# Editing a nanobody against a MoaD family protein

Target, a MoaD family protein from Eubacteriales: MRNSRSWVCKMPRGGWLGMMGLNEGKDSMVTISVVFQGNYRLLTGQGRVEIQLPQGSSVNDLIAYLADRYGGDLRDQLIDPGTGKVWSLMALAVNGKILNSVEKFSLILKTGDEVLFLPPALGG

Starting nanobody: QVQLQESGGGLVQAGGSLRLSCAASGGTFSINIMAWFRQAPGKAREFAAGIRWVTGITDYEDSVKGRFTISRDNAKNTMYLQMNSLKPEDTAVYYCAADDSLYRLKDLTEDTVAYWGKGTQVTVSS

This is the structural model for those sequences.
């Protein structure tokens, strides 16, 4: 049997250690549905993806995860390279509610949450 | 104010191992990233390993990949660096670093990091 590292989604509990740092305590996970519309769909090659993050993860943590996973073109759309923070005019929806203030990106995500990445509606 | 306290440094023979710890305390934590930097004699302080605090995603400078393992204990607000197969060129002061940005881990520099520890000396003899 080959190394199970080639199939991350089949790994046993705790089998994320090659992708994540070791944690001496156990983490429970939440599953988030991420929807990419407009240019985001083109940049990621996906319209929808399921993402697992540790319990306690925020919208900001999701954004960092997506930027790491999909690379520089998506990163540049999400994160201001001058500040290392989410662009101040970034907007997205969580369960149909628009979050258009960066203070709201500290919102903690839960299993079943849907996060929709919207292209700018106001030309921003 | 975030305060960072390193421990675990010392003298070790080439091929040996050390485990560094960095305890974070004080202040309001809005920290997204913790990292280890190192400064060899006569050189600039450089990124060695980093971790996104909540998700646990890690990255490493190429010369330490496979030999160093960064980890964390969220309950203790403590980061660790397990250093194996140490070489004389690993001799440096190792600094704990923390930051509240979403930069790529490898893009962290001395100039972008918000908080520093005092450093702990690691010396690897031939």

The target site comprised helical residues (Asn60, Asp61, Ala64, Tyr65, Asp68, Arg75), strand residues Leu53 and Pro54, and loop residues Gly56, Ser57, Ile79 and Pro81 through Lys85. Numbering is sequential along each chain, without an antibody scheme.

All structures and outcomes here were computed from predictions of the interface, not measured. Each variant was made from, and compared with, the best design so far, called the parent. Edited residues always belong to the binder.

## T55V and T58N

In CDR2, Thr55 rested against target Pro54, and Thr58 grazed target Met20. Per the model, binding moved neither up nor down appreciably, so the parent stayed. Val55 kept Pro54 and reached target Asp61, while Asn58 had no consistent partner. Valine's similar shape probably let it substitute for threonine.

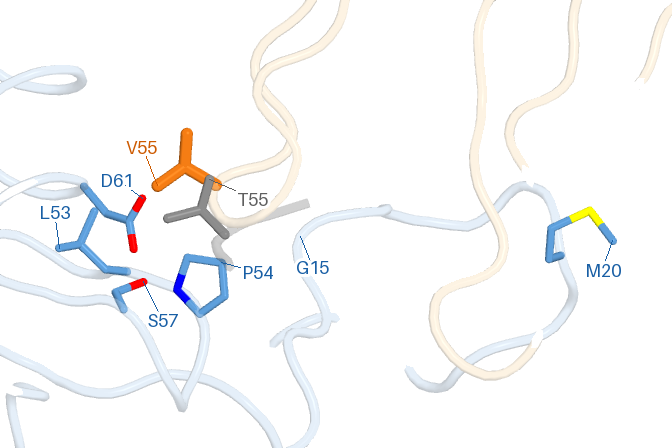
T55V, with the old side chain gray, the new one orange, and target residues, including Pro54 and Asp61, blue. These views use one predicted model apiece and draw its polar contacts as dashes; some don't hold up in repeat predictions, and the text doesn't count them.

## N32I and S101Q

Asn32 in CDR1 brushed target Asp61, and Ser101 in CDR3 lay against target Gly84. The edits were predicted to destabilize the complex greatly. No reliable pose emerged. Glutamine may have crowded the target loop, but either edit could be responsible.

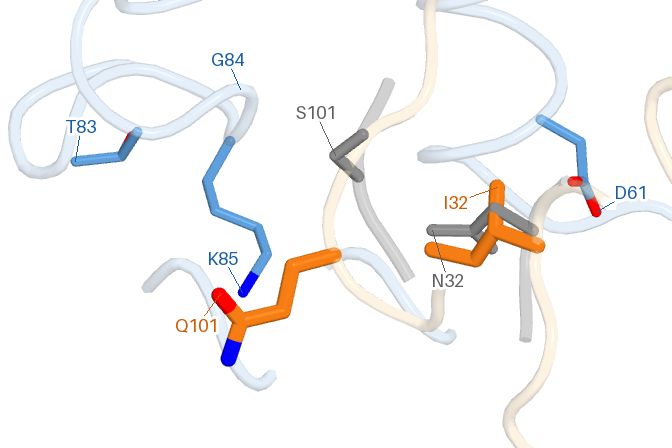
S101Q and N32I overlaid on the parent's pose, with target Asp61, Thr83, Gly84 and Lys85.

## R52Y and T58P

Arg52 in CDR2 formed a salt bridge with target Asp68 and touched target Ala64; Thr58 grazed target Met20. All told, this variant was expected to bind far more weakly. Its placement was uncertain. Tyrosine cannot make the salt bridge, and proline may also have distorted the backbone.

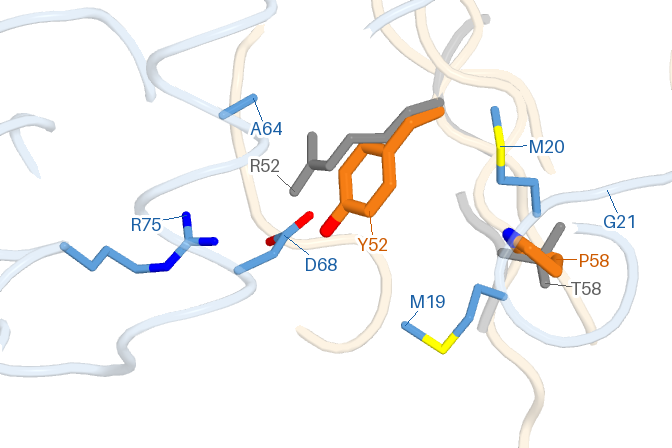
R52Y and T58P overlaid on the parent's pose, with target Met20, Ala64, Asp68 and Arg75.

## V54T and Y103R

Val54 in CDR2 contacted target Ser57 and Asp61; Tyr103 in CDR3 hydrogen-bonded to the target backbone at Pro81, Gly82 and Gly84. The predicted effect on affinity was detrimental. Thr54 lost Ser57, and of those hydrogen bonds Arg103 kept only that to Gly82. Either loss might have mattered.

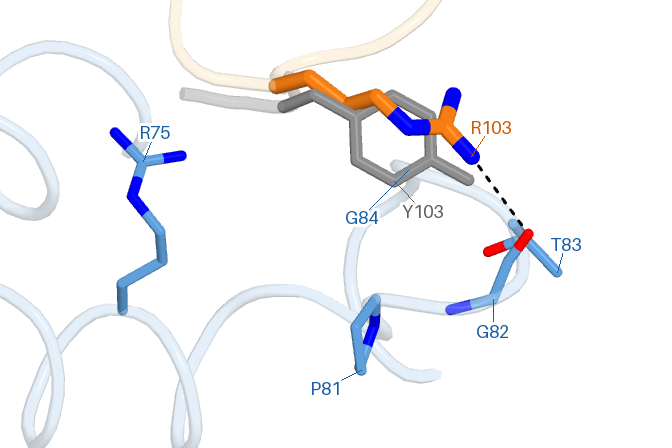
Y103R beside target Arg75 and Pro81 through Gly84.

## T55E and L102N

Thr55 touched target Pro54; Leu102 in CDR3 leaned on target Ile79, its backbone hydrogen-bonding to target Arg75 and Gly84. When these edits were modeled, the complex was severely destabilized. No dependable arrangement was found. Both edits put more polar groups beside nonpolar partners, a plausible cost.

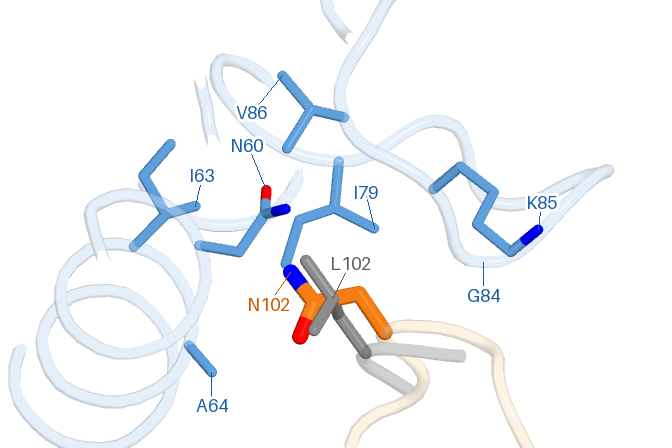
L102N overlaid on the parent's pose, with target Asn60, Ala64, Ile79 and Gly84.

## S101A

Ser101 sat against target Gly84. Modeled binding moved sharply downward. Ala101 still touched Gly84, but the pose shifted and binder Tyr103 lost its hydrogen bonds to target Pro81 and Gly82. The serine hydroxyl may therefore have helped position CDR3.

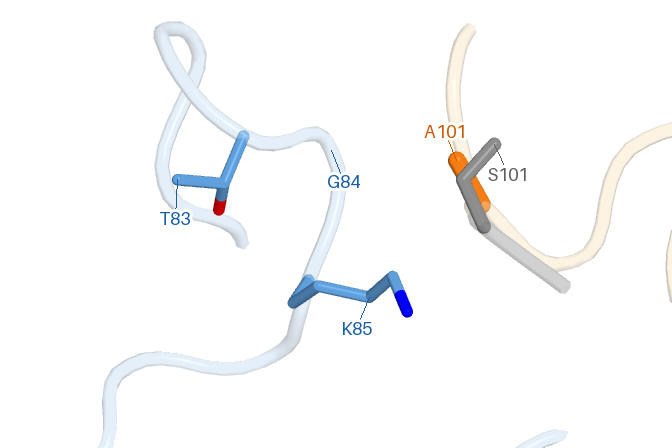
S101A beside target Thr83, Gly84 and Lys85.

## T55A

Thr55 lay against target Pro54. This edit was predicted to destabilize the complex markedly. The binder could not be placed reliably. Since valine had been tolerated, lost bulk seemed a likelier cause than the lost hydroxyl.

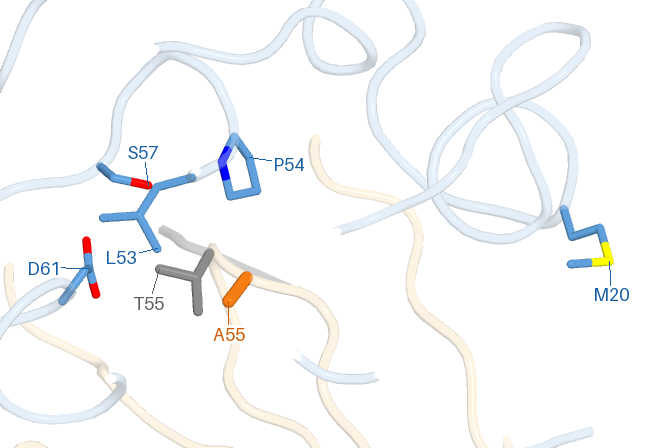
T55A with target Leu53, Pro54, Ser57 and Asp61.

## I57T and L102Y

Ile57 in CDR2 skimmed target Tyr65 and Asp68, while Leu102 rested on target Ile79. Overall, the variant was expected to bind more strongly, and it became the parent.

Tyr102 traded Ile79 for target Asn60 and Ala64 and kept its backbone hydrogen bonds; Thr57 only brushed Asp68. Binder Asp100 gained a backbone hydrogen bond to target Lys85, and binder Tyr103 rearranged its bonds. The ring's fit against the helix probably helped, although neither edit was tested alone.

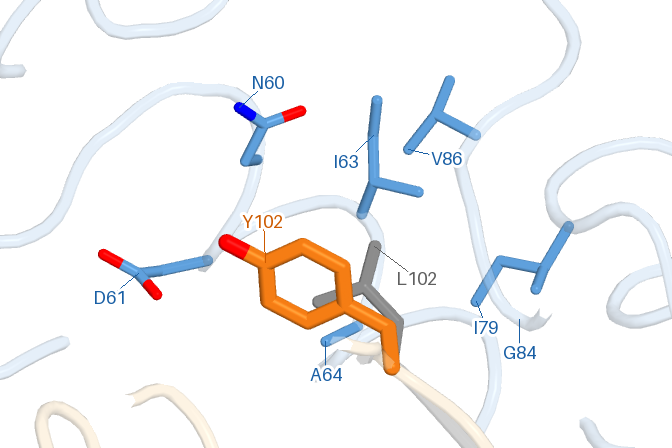
L102Y among target Asn60, Ala64, Ile79 and Gly84.

## V54R

Val54 sat against target Ser57 and Asp61. The computed effect on affinity was strongly detrimental. Arg54 lost Ser57 and touched Asp61 without forming a salt bridge. The long side chain may have displaced the binder, and new contacts elsewhere with target Gly21 and Leu22 did not compensate.

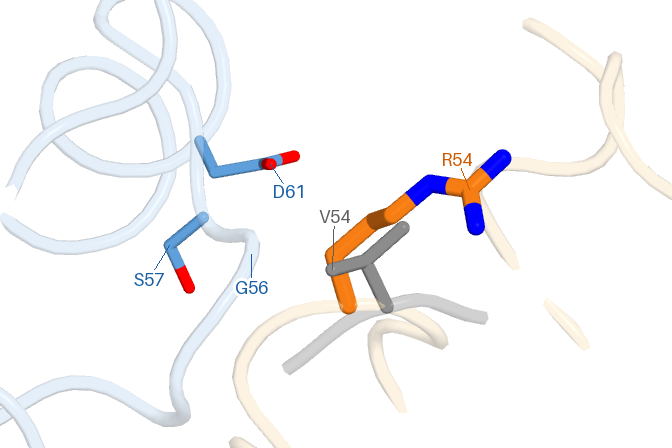
V54R beside target Gly56, Ser57 and Asp61.

## T57V

Thr57 made only glancing contact with target Asp68. When the edit was modeled, the complex was about as stable, and the parent was retained. Val57 met target Tyr65, and other contacts formed, but binder Arg52 left target Ala64. Gains and losses perhaps cancelled.

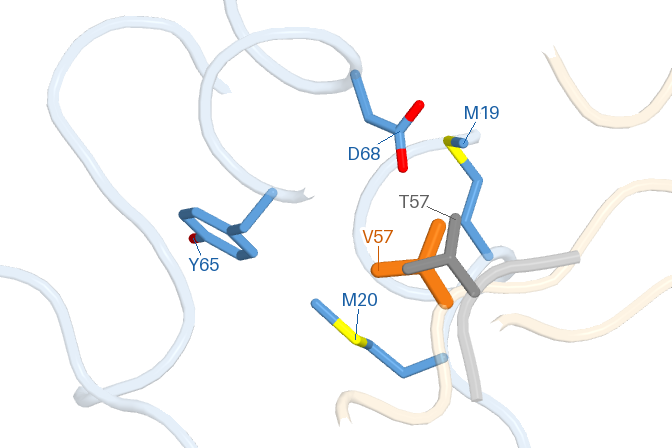
T57V with target Met19, Met20, Tyr65 and Asp68.

## R52Y and R104L

Arg52 paired with target Asp68, and Arg104 in CDR3 lay against target Arg75. Per the model, binding fell steeply. No trustworthy pose resulted. Both variants containing R52Y fared badly, suggesting that the salt bridge mattered, though each carried another edit.

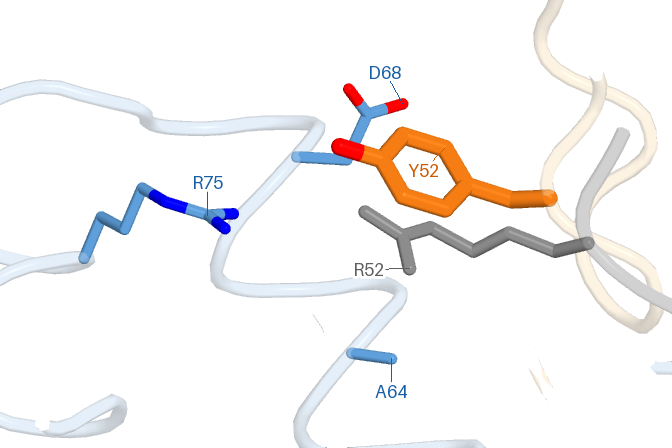
R52Y with target Ala64, Asp68 and Arg75.

## Y103D

Tyr103 now hydrogen-bonded to the target backbone at Gly82 and Thr83. The predicted outcome was a much less stable complex. The pose was unresolved. Aspartate is short and cannot normally donate a side-chain hydrogen bond, so it probably suited the loop's carbonyls poorly.

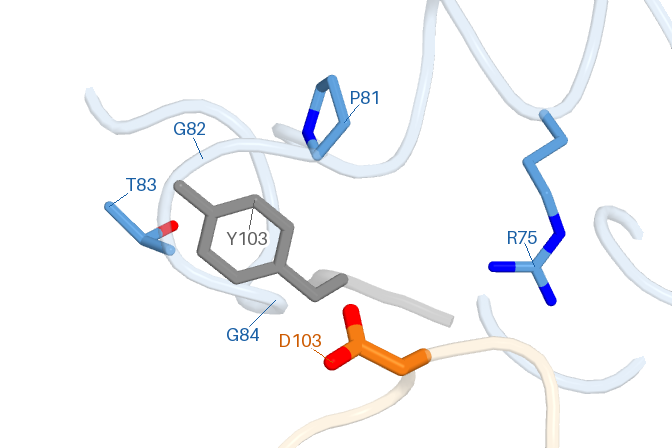
Y103D with target Arg75 and Pro81 through Gly84.

## Y102W

Tyr102 rested on target Asn60 and Ala64. All told, the variant was predicted to bind far more weakly. Trp102 additionally touched target Asp61, but lost the backbone hydrogen bond to target Arg75 as the pose shifted. The larger ring may have fitted badly; the contacts alone did not explain so large a drop.

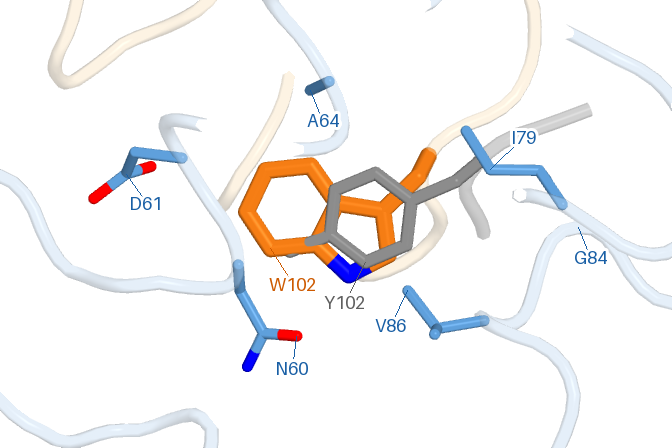
Y102W among target Asn60, Asp61, Ala64 and Gly84.

## V54I and Y103V

Val54 touched target Ser57 and Asp61, and Tyr103 bonded to target Gly82 and Thr83. The expected effect on affinity was unfavorable. Ile54 kept the same partners, whereas Val103 lost the hydrogen bonds and scarcely reached the target, making it the likelier cause.

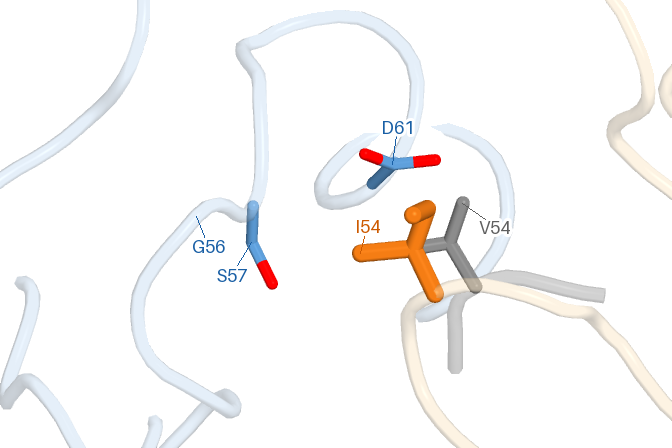
V54I beside target Gly56, Ser57 and Asp61.

## F29D and Y103R

Phe29 in CDR1 had no lasting target contact; Tyr103 engaged target Gly82 through Gly84. When these edits were modeled, the complex was stabilized, and this variant became the parent.

Arg103 hydrogen-bonded to the target backbone at Pro81 and Thr83, plausibly because its long side chain could donate to carbonyls. Asp29 found no steady partner, and binder Tyr102 lost its bond to target Arg75. Y103R had fared worse alongside V54T in the starting design, so context may have mattered, and neither edit earned sole credit.

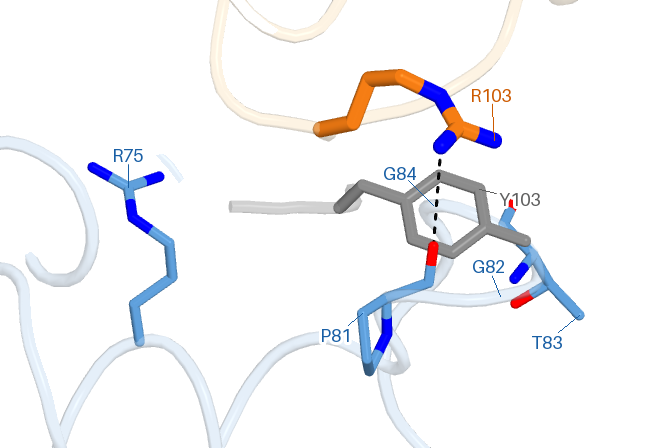
Y103R with target Arg75 and Pro81 through Gly84.

## R104P

Arg104 pressed against target Arg75, bringing like charges close. Modeled binding dropped sharply. Pro104 touched target Arg75 and Ile79 in a shifted pose, with new contacts elsewhere. Proline's constrained backbone probably reshaped CDR3, outweighing any relief of repulsion.

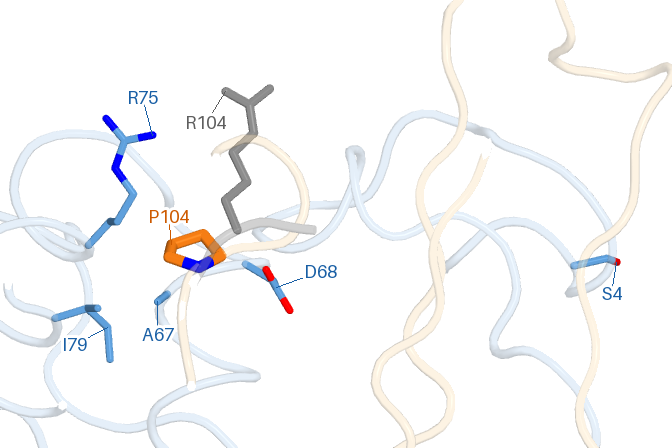
R104P with target Asp68, Arg75 and Ile79.

## T55L

In this parent, Thr55 only skimmed the target, including Pro54 and Asp61. The edit was predicted to stabilize the complex and was carried forward. Leu55 settled against target Asp61, Ala64 and Tyr65. Its longer nonpolar side chain likely buried helix surface that threonine could not cover.

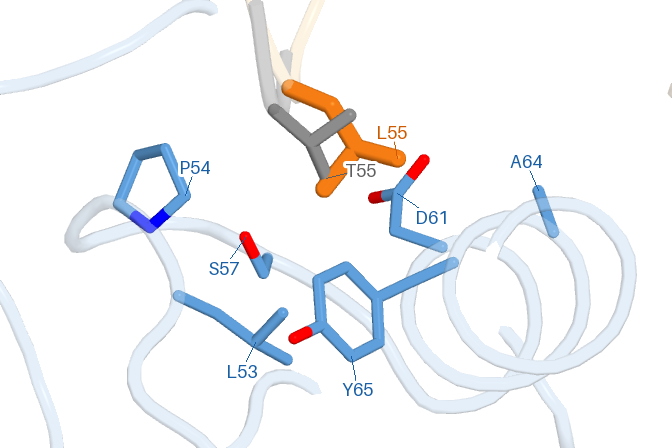
T55L among target Pro54, Asp61, Ala64 and Tyr65.

## L55Q

Leu55 covered target Asp61, Ala64 and Tyr65. Overall, the variant was expected to bind much more weakly. Gln55 kept Tyr65 and hydrogen-bonded to the Asp61 backbone, but both it and binder Arg52 lost Ala64. The polar bond apparently could not replace nonpolar packing.

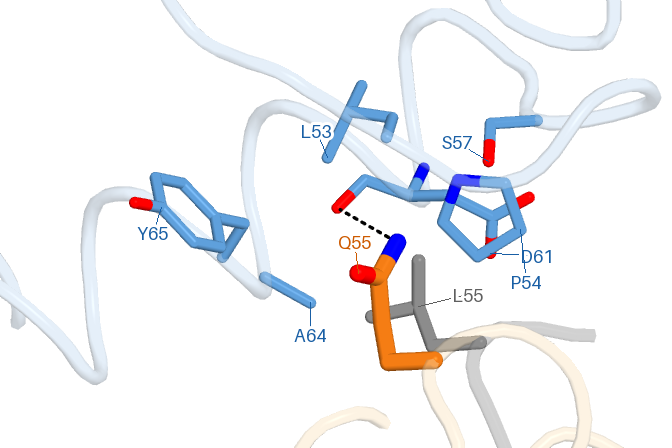
L55Q among target Pro54, Asp61, Ala64 and Tyr65.

## The final design and what the target favors

The best design carried F29D, T55L, I57T, L102Y and Y103R. Its interface was modeled with confidence, and it was predicted to bind far better than the starting nanobody.

Final sequence: QVQLQESGGGLVQAGGSLRLSCAASGGTDSINIMAWFRQAPGKAREFAAGIRWVLGTTDYEDSVKGRFTISRDNAKNTMYLQMNSLKPEDTAVYYCAADDSYRRLKDLTEDTVAYWGKGTQVTVSS

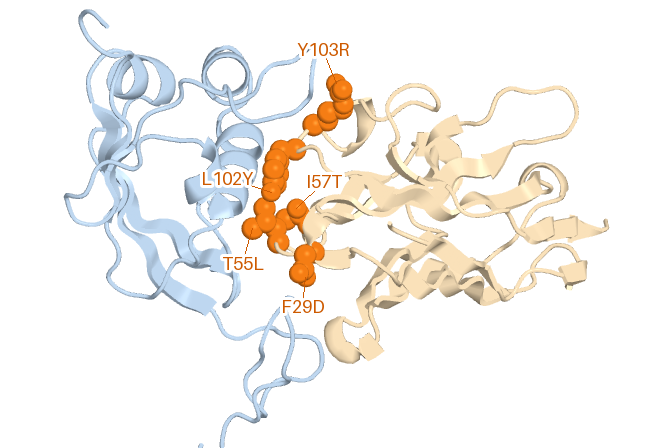
The whole final complex, with the target pale blue, the binder pale orange, and side chains that differ from the start as orange spheres.

The predictions favored a binder holding both the target's helical face and its Pro81 to Lys85 loop. In CDR2, that meant Arg52 pairing with target Asp68, compact Val54 against target Ser57 and Asp61, and nonpolar Leu55 reaching target Ala64 and Tyr65. Binder position 57 was more forgiving.

In CDR3, they favored Asp100 paired with target Lys85, a small hydroxyl-bearing Ser101, and Tyr102 against target Asn60 and Ala64. Position 103 appeared to need a long hydrogen-bond donor for the target loop's backbone, tyrosine or arginine depending on context.

The predictions argued against arginine at binder position 54, alanine or glutamine at 55, alanine at 101, tryptophan at 102, aspartate at 103 and proline at 104. Replacing Arg52 also looked costly, though that evidence came only from paired edits.